# Shaping a nanobody against a viral E2 enzyme

The starting design is a 119-residue nanobody with no well-defined predicted position on its target, the ubiquitin-conjugating enzyme E2 of African swine fever virus. Every structure and every effect on binding described here comes from computation, not from experiment.

Target sequence: MVSRFLLTEYRNLTENPSEHFKVSVNENNLTEWDVILKGPSDTFYEGGLFKAKITFPPNYPYEPPKLTFTSEMWHPNIYPDGRLCISILHTDNVEERGMTWSPAQKIETVLLSVISLFNEPNTDSPANVDAAKSYRKLMHKEDLESYPMEVKKTVKKSLDECSAEDIEYFKNAVFNVPAIPSDAYEDEHEDEEMEDGTYILTYDDEDEEEEDDEMDDE

Starting nanobody: EVQLVESGGGLVQAGGSLRLSCAASGFIFLFSRFGWYRQAPGKQRVVVASIFASGITAYANSVKGRFTISRDNAKNTVYLQMNSLKPEDTAVYYCARVREYSGKQYHSWGQGTQVTVSS

Predicted structure:
């Protein structure tokens, strides 16, 4: 029963690939999926490829799956051990905002909800107190550098732990040539039509040495 | 309205240095990805360096070790430090805010600043 639901969802996800994540099945156990989450645009996590495992209960979809990051993460709602604190994966009566688990939920919806959490952390009950404290200082403009710097370390580490094939899957190393200016998302032409070269995303430690003198203005 | 204003270009001898600045407004700078691009006469505009909101950077092979992109989140400003300049670095340099959706990149461009490297 679980295997039929999982195989159907897995096939749909692999036949309709997403730019936001890549799923793969643990070949020895269909109830354990490996996931790579691409750090979303317009977040500090952009450029990262973060690994997680999804474990499905025997009575899925009547109980939610578990999602645990195996990549090191710096986020208020992710425990230091990688466990994710998000309402969509809870069956408890949550009186606050956010949707809880229902059997109609799909794994794609869960993954998209996790990705959206990178953009909007929930600071009411943090899983990582130090990350939440740093995030509050950032939002109050008391410290604009520490939270991005900690996230930068996790982004670098996530890419060091990824294979070249996974990096190529997400096309992270290709920079596009200039395109016709877009007024909105109604533009039918894509920047990718212009080819000018390939660039490898690199992490240059020399940037950190030059920034030390400029951070005195905090 | 998104605005990006470049400055700091000019004429410099080969082997010299310049620092370009890009003042940004009209959007949330803190969460944005930026890039420096250049366009030589008769050539296509190409990416030179990129910087993510976290401060992660990437460089074109032709400028690695010579150019450094950086950002100042308090001043909403992006920089390009260009060292060991060569005549082939001569171009109009553009700052851009870069957004990526569905594997496609969208750019908001500045007006550009001329950099000329004489031999």
């Amino acid at each position: 029963m679980v295997s039929r639901f999982l195989l159907t969802e897995y096939r749909n996800l692999t036949e309709n690939p997403s730019e936001h994540f890549k799923v793969s099945v643990n070949e020895n156990n269909l109830t354990e999926w490996d996931v790579i989450l691409k750090g979303p645009s317009d977040t500090f996590y952009e450029g990262g490829l973060f690994k997680a495992k999804i474990t499905f209960p025997p009575n899925y979809p009547y109980e939610p799956p578990k999602l645990t990051f195996t990549s090191e993460m710096w986020h208020p709602n992710i425990y230091p051990d990688g466990r994710l604190c998000i309402s969509i994966l809870h069956t408890d009566n949550v009186e606050e905002r956010g949707m809880t688990w229902s059997p109609a939920q799909k794994i794609e919806t869960v993954l998209l909800s996790v990705i959206s959490l990178f953009n909007e952390p929930n600071t009411d009950s943090p899983a990582n107190v130090d990350a939440a404290k740093s995030y509050r200082k950032l939002m109050h403009k008391e410290d604009l550098e520490s939270y991005p710097m900690e996230v930068k370390k996790t982004v670098k580490k996530s890419l060091d732990e990824c294979s070249a094939e996974d990096i190529e899957y997400f096309k992270n190393a290709v920079f596009n040539v200039p395109a016709i200016p877009s007024d909105a998302y109604e533009d039918e032409h894509e920047d990718e039509e212009m080819e000018d070269g390939t660039y490898i995303l690199t992490y240059d430690d020399e940037d950190e040495e030059e920034e030390d003198d400029e951070m005195d203005d905090e | 309205e998104v605005q990006l204003v470049e400055s700091g270009g000019g004429l410099v001898q080969a082997g010299g240095s310049l620092r370009l600045s890009c003042a940004a407004s009209g959007f949330i700078f803190l969460f944005s990805r930026f890039g420096w691009y250049r366009q030589a006469p008769g050539k296509q505009r190409v990416v030179v360096a990129s910087i993510f909101a976290s401060g992660i950077t990437a460089y074109a092979n032709s400028v690695k070790g010579r150019f450094t992109i950086s950002r100042d989140n308090a001043k909403n400003t992006v920089y390009l430090q260009m060292n060991s300049l060569k005549p082939e670095d001569t171009a109009v340099y553009y700052c851009a805010r870069v957004r990526e959706y569905s594997g496609k990149q969208y750019h908001s461009w500045g007006q550009g600043t001329q950099v000329t490297v004489s031999s």

Residues are numbered sequentially along each chain, not by an antibody scheme. CDR1, CDR2 and CDR3 are the nanobody's variable loops, and all swaps are in the nanobody. Each mutant is built from and compared with the reference, meaning the best design so far, which at first is the starting design.

1. What happens on changing glycine 103 to asparagine in CDR3? The mutant is a poorer predicted binder and is set aside. Neither version has a reliable placement on the target, so contacts cannot explain the result. Glycine allows unusual backbone angles, which this loop may need.

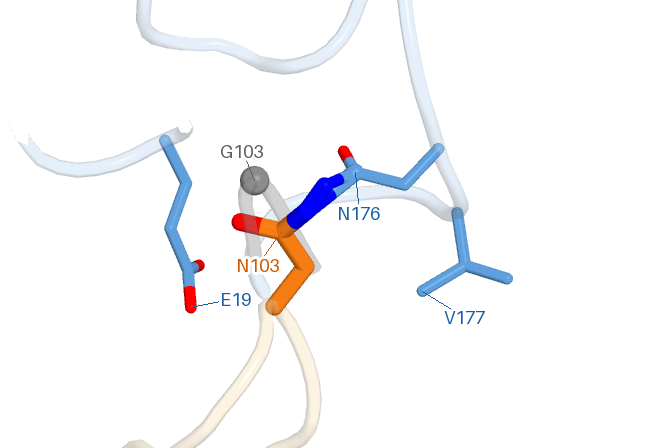
Glycine 103 to asparagine, with the old residue in gray, the new one in orange, and target Glu19, Asn176 and Val177 in blue. Each close-up shows one of several predicted models, with close polar atoms joined by dashes; a bond that most other predictions lack is treated as absent in the text.

2. How does histidine 107 to arginine, in CDR3, fare? It gives a poorer predicted binder, so histidine stays. Arginine is longer and more consistently positive, but with the docking uncertain before and after, no particular target contact can be blamed.

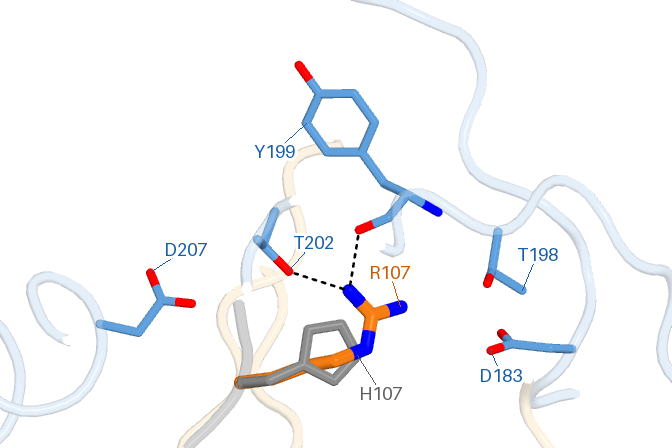
Histidine 107 to arginine, with the old binder overlaid on the new pose and target Asp183, Thr198, Tyr199, Thr202 and Asp207 drawn.

3. What comes of pairing serine 54 to leucine with threonine 57 to glutamine in CDR2? The result is a poorer predicted binder, and both swaps are dropped. Each enlarges a small side chain, and the nanobody still finds no settled position. Their separate effects are unknown.

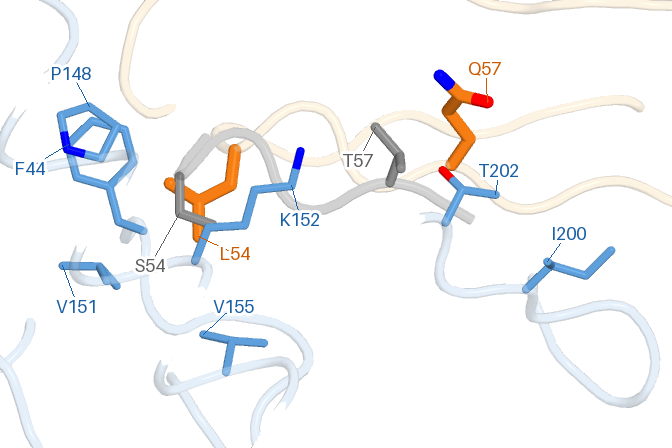
Serine 54 to leucine and threonine 57 to glutamine, with target residues including Phe44, Lys152, Val155 and Thr202.

4. What about phenylalanine 31 to tyrosine in CDR1, together with phenylalanine 52 to tyrosine in CDR2? This is a poorer predicted binder, and the reference stands. Both rings gain a hydroxyl, which can be costly to bury without a partner, but neither design docks clearly enough to check that idea or single out a swap.

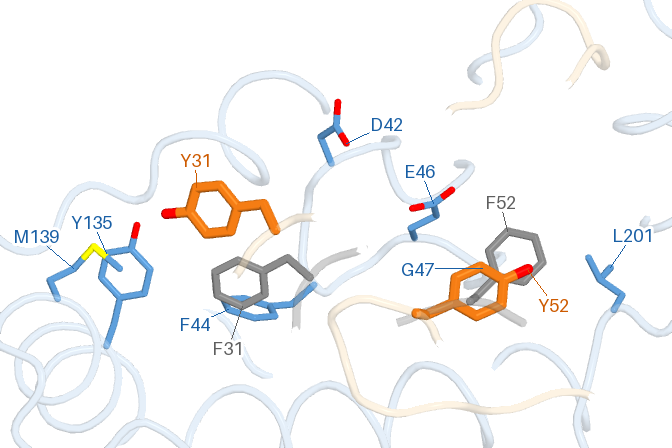
Phenylalanines 31 and 52 to tyrosine, with target residues including Asp42, Phe44, Glu46 and Gly47.

5. Does isoleucine 56 to valine, in CDR2, make a difference? Predicted binding is about the same, and isoleucine is retained. The side chain loses a carbon while staying branched and hydrophobic, and the placement remains unresolved.

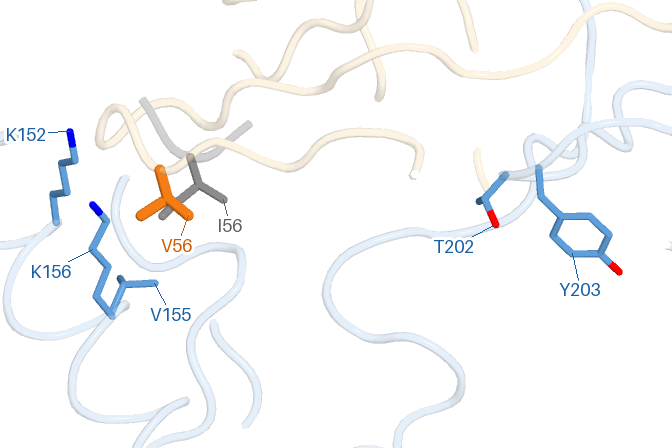
Isoleucine 56 to valine, shown with target Lys152, Val155, Lys156, Thr202 and Tyr203.

6. What does leucine 30 to methionine do in CDR1? The mutant is a comparable predicted binder and is not adopted. Neither design has dependable contacts to inspect, though the result suggests that a similarly sized hydrophobic side chain is tolerated.

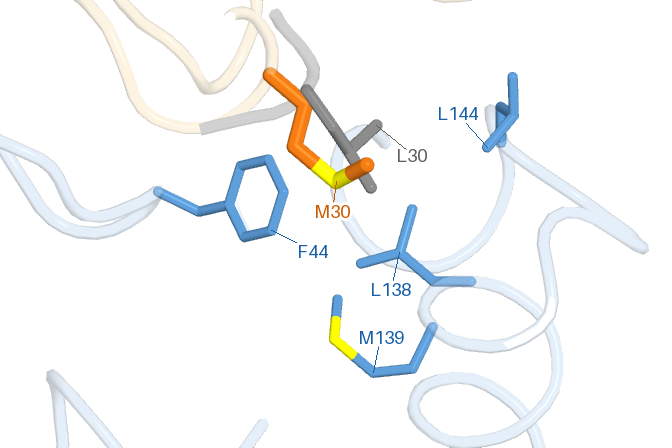
Leucine 30 to methionine, shown with target Phe44, Leu138, Met139 and Leu144.

7. What does leucine 30 to glycine do at the same spot? It makes a poorer predicted binder, so leucine remains. The docking is again uncertain. Since methionine is tolerated, position 30 plausibly needs hydrophobic bulk, although glycine could also loosen the loop.

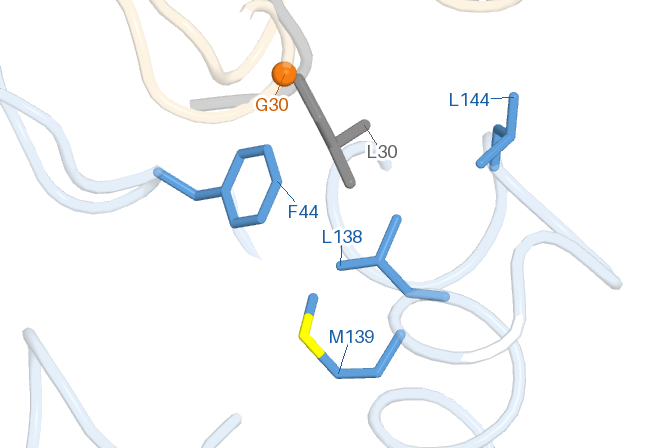
Leucine 30 to glycine, shown with target Phe44, Leu138, Met139 and Leu144.

8. How does phenylalanine 31 to isoleucine, in CDR1, fare? The mutant is a far better predicted binder and becomes the reference. The nanobody now takes a defined position, with its Ile31 resting against target Asp42 and Phe44. This swap alone is responsible. A compact, branched side chain may fit beside the target's ring where an aromatic one cannot, a reading consistent with the earlier mutant carrying tyrosine here.

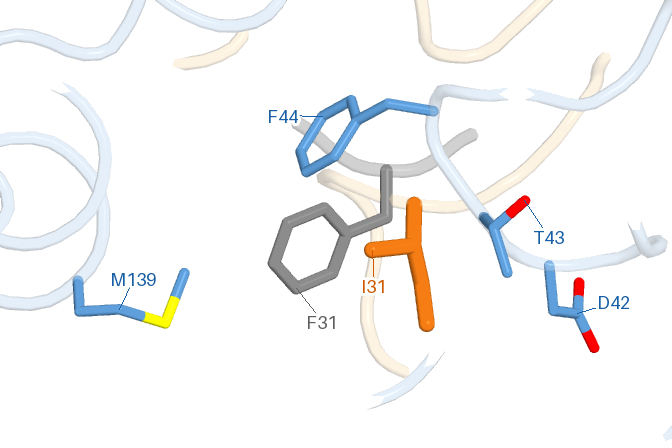
Phenylalanine 31 to isoleucine, shown with target Asp42, Thr43, Phe44 and Met139.

9. What follows from phenylalanine 52 to histidine in CDR2? A far poorer predicted binder results, and the swap is discarded. In the reference, binder Phe52 lies against target Glu46 and Gly47; with histidine, the nanobody loses its defined position. Glycine leaves the target backbone exposed, and a broad nonpolar ring probably covers that surface better than a smaller, polar one.

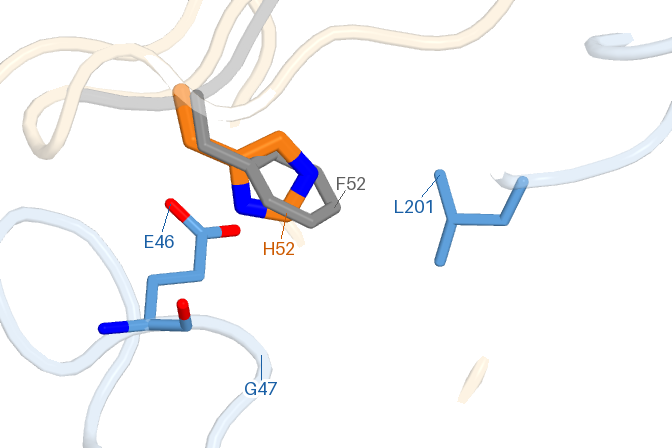
Phenylalanine 52 to histidine, shown with target Glu46, Gly47 and Leu201.

10. What is the effect of glutamine 105 to leucine in CDR3? Predicted binding hardly changes, and the reference holds. Glutamine only grazes target Glu190 and Glu192, whereas leucine meets target Asp196 as the nanobody shifts. Binder Arg33 gains a salt bridge to that aspartate, but binder Arg97 and Arg99 lose theirs to target Asp42 and Asp183, respectively. The gains and losses may cancel.

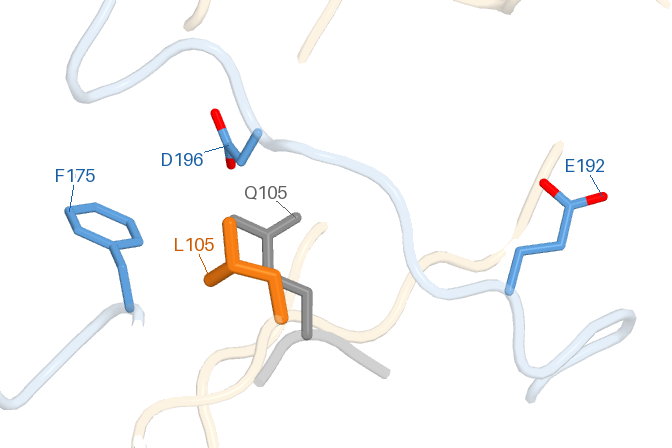
Glutamine 105 to leucine, shown with target Phe175, Glu192 and Asp196.

11. What happens with isoleucine 56 to leucine in CDR2 plus serine 102 to glycine in CDR3? Together they make a far better predicted binder, which becomes the reference. Leu56 keeps isoleucine's contacts with target Lys152 and Lys156 and trades target Val155 for Tyr203. Gly102 preserves a backbone hydrogen bond to target Glu19, which needs no side chain. The nanobody also moves: its Tyr37 and Val47 meet target Met194 and Leu201, and its Thr57 bonds backbone to backbone with target Asp204, although its Arg99 loses the salt bridge to target Asp183. Leucine's shape or glycine's flexibility may permit a closer fit, but neither swap can be credited alone.

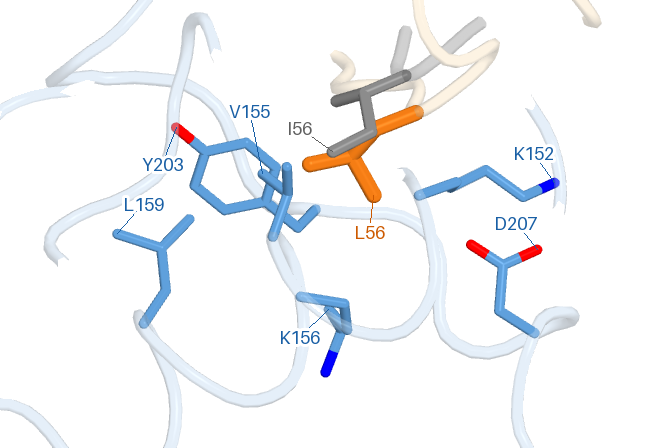
Isoleucine 56 to leucine, with target residues including Lys152, Val155, Lys156 and Tyr203.

12. Does alanine 58 to phenylalanine, in CDR2, make a difference? The mutant is about level as a predicted binder, so alanine stays. The ring keeps alanine's contacts with target Leu201 and Tyr203 and adds target Thr198 and Thr202, while binder Arg33 gains a salt bridge to target Asp196. However, binder Leu56 leaves target Tyr203, and binder Thr57 loses its backbone bond to target Asp204. Extra bulk seems to redistribute contacts without net benefit.

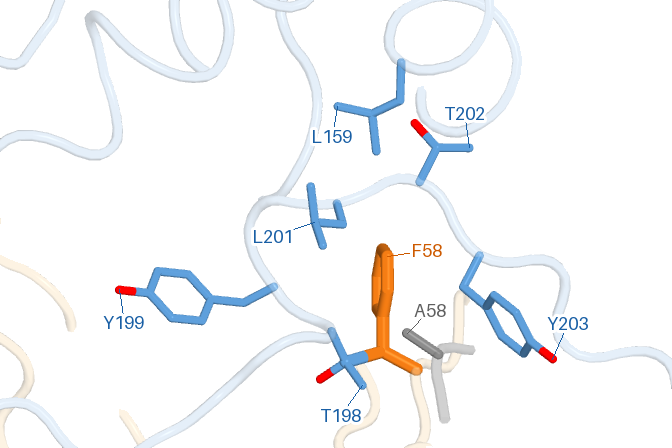
Alanine 58 to phenylalanine, with target residues including Thr198, Leu201, Thr202 and Tyr203.

13. What comes of leucine 30 to isoleucine in CDR1 with tyrosine 59 to leucine in CDR2? Predicted binding is essentially unchanged, and neither swap is kept. Ile30 touches target Phe44 and Leu138 as leucine does, supporting the idea that several hydrophobic shapes serve there. Leu59 leans on target Thr202 but lacks tyrosine's backbone hydrogen bond to it and contact with target Asp204. The nanobody shifts, with its Tyr37 moving from target Met194 to Ile180, in what looks like an even exchange.

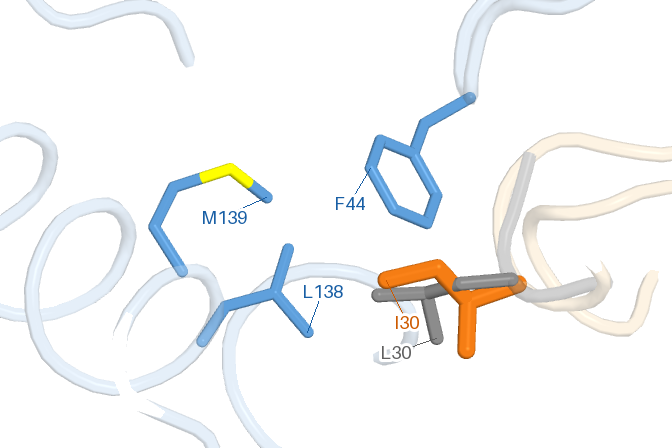
Leucine 30 to isoleucine, with the old binder overlaid on the new pose and target Phe44, Leu138 and Met139 drawn.

14. How does serine 54 to aspartate, in CDR2, fare? It yields a far poorer predicted binder, and serine stays. Serine sits against target Lys152, so an acid might seem a natural partner, yet the mutant no longer docks in a definite way. Perhaps the site is too tight for a larger side chain, or the charge is costly to strip of water. Crowding would also fit the earlier mutant with leucine here, though that carries a second swap.

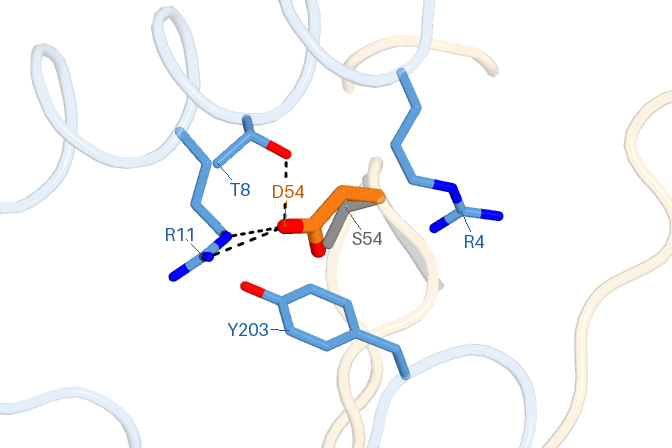
Serine 54 to aspartate, with the old binder overlaid on the new pose and target Arg4, Thr8, Arg11 and Tyr203 drawn.

15. What about tyrosine 101 to glutamate in CDR3? This is a similar predicted binder, and the reference is unchanged. Tyrosine touches target Ala184, while glutamate touches target Ile180 in a shifted pose. Binder Leu30 trades target Phe44 for Leu144, and other contacts come and go. The aromatic ring appears dispensable, perhaps because the interface can rearrange.

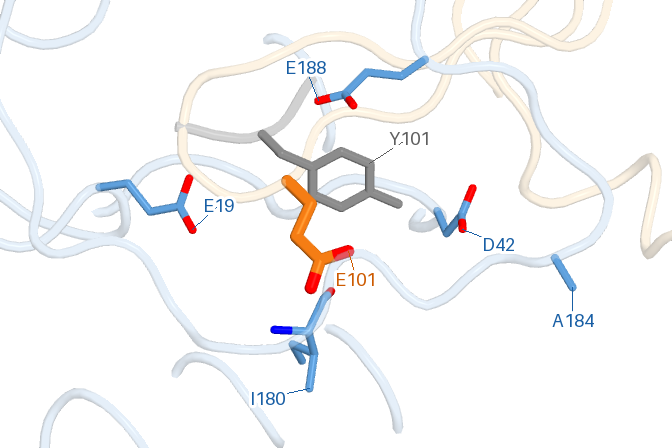
Tyrosine 101 to glutamate, shown with target Glu19, Asp42, Ile180, Ala184 and Glu188.

16. What is the effect of glutamine 105 to aspartate in CDR3? The mutant is a slightly better predicted binder and becomes the reference. Glutamine at this stage hydrogen-bonds to target Thr198, whereas aspartate has no lasting target partner. Binder Arg99 switches its salt bridge from target Glu188 to Asp183, and binder His107 loses a backbone bond to target His189. These contacts do not clearly explain the small gain, which may be indirect.

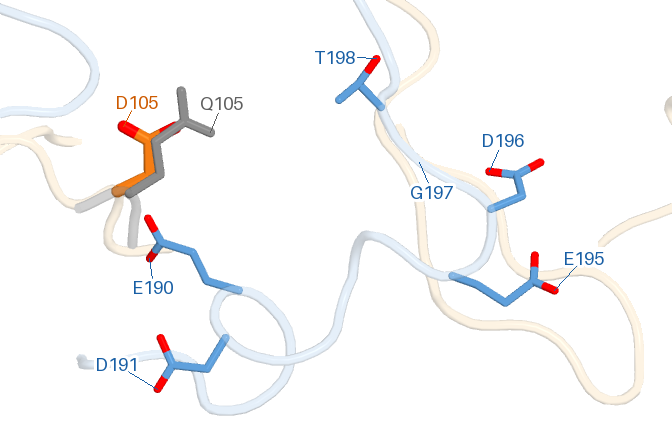
Glutamine 105 to aspartate, with target residues including Glu190, Glu195, Asp196 and Thr198.

17. What follows from phenylalanine 34 to methionine in CDR1 with alanine 58 to valine in CDR2? The mutant is neither a better nor a poorer predicted binder, and it is not carried forward. Position 34 makes no persistent target contact in either form. Val58 keeps target Leu201 and exchanges target Tyr203 for Thr202. As the nanobody shifts, its framework gains contacts, including Tyr37 with target Tyr199, while its Arg99 loses the salt bridge to target Asp183. These changes may offset each other.

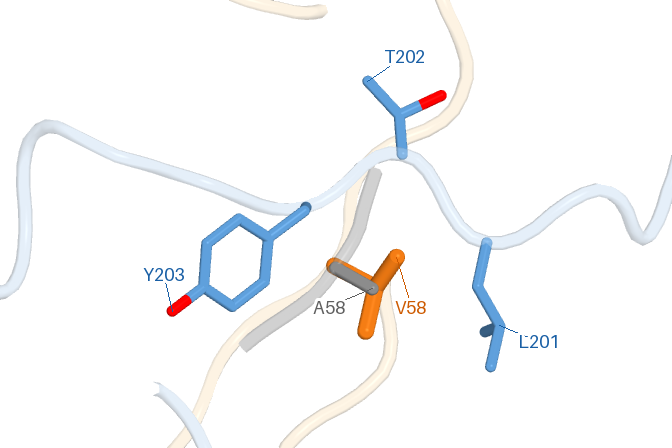
Alanine 58 to valine, shown with target Leu201, Thr202 and Tyr203.

The best design overall is mutant 16, a far better predicted binder than the start, with a confidently modelled interface. It carries phenylalanine 31 to isoleucine, isoleucine 56 to leucine, serine 102 to glycine and glutamine 105 to aspartate.

Final nanobody: EVQLVESGGGLVQAGGSLRLSCAASGFIFLISRFGWYRQAPGKQRVVVASIFASGLTAYANSVKGRFTISRDNAKNTVYLQMNSLKPEDTAVYYCARVREYGGKDYHSWGQGTQVTVSS

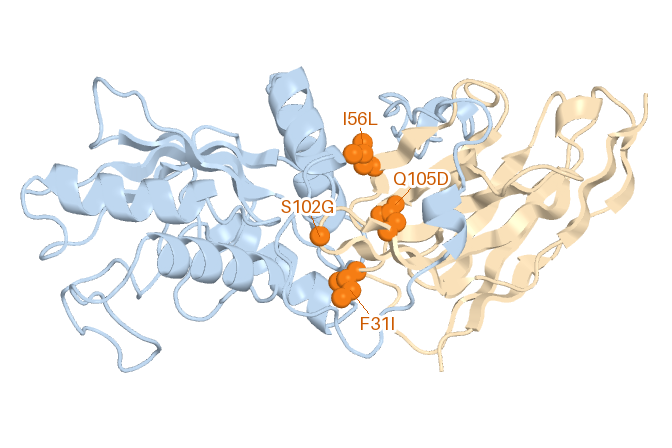
The whole final complex, with the target in pale blue, the binder in pale orange and the side chains that differ from the start as orange spheres.

Against this target, the predictions favor nonaromatic hydrophobic side chains in CDR1 around target Phe44. Isoleucine at binder position 31 is the clearest single gain, while position 30, which also meets target Leu138, accepts leucine, methionine or isoleucine. In CDR2 they favor phenylalanine at 52 over target Glu46 and Gly47, and a small, neutral serine at 54 beside target Lys152. Leucine at 56, against target Lys152, Lys156 and Tyr203, is favored in combination with glycine at 102 in CDR3.

Polar contacts complete the modelled interface, though their individual worth is not isolated. Binder Arg33, Arg97 and Arg99 pair with target Glu46, Asp42 and Asp183, respectively, and binder Glu100 pairs with target Lys38. The backbones of binder Thr57 and Tyr59 bond to those of target Asp204 and Thr202.

The predictions argue against an aromatic ring at binder position 31, histidine at 52 and aspartate at 54, and, in the starting design, against glycine at 30, asparagine at 103 and arginine at 107. Positions 58, 101 and 105 look more forgiving, with only a slight preference for aspartate at 105. New contacts there tend to come with losses elsewhere, so a swap is best judged across the whole interface.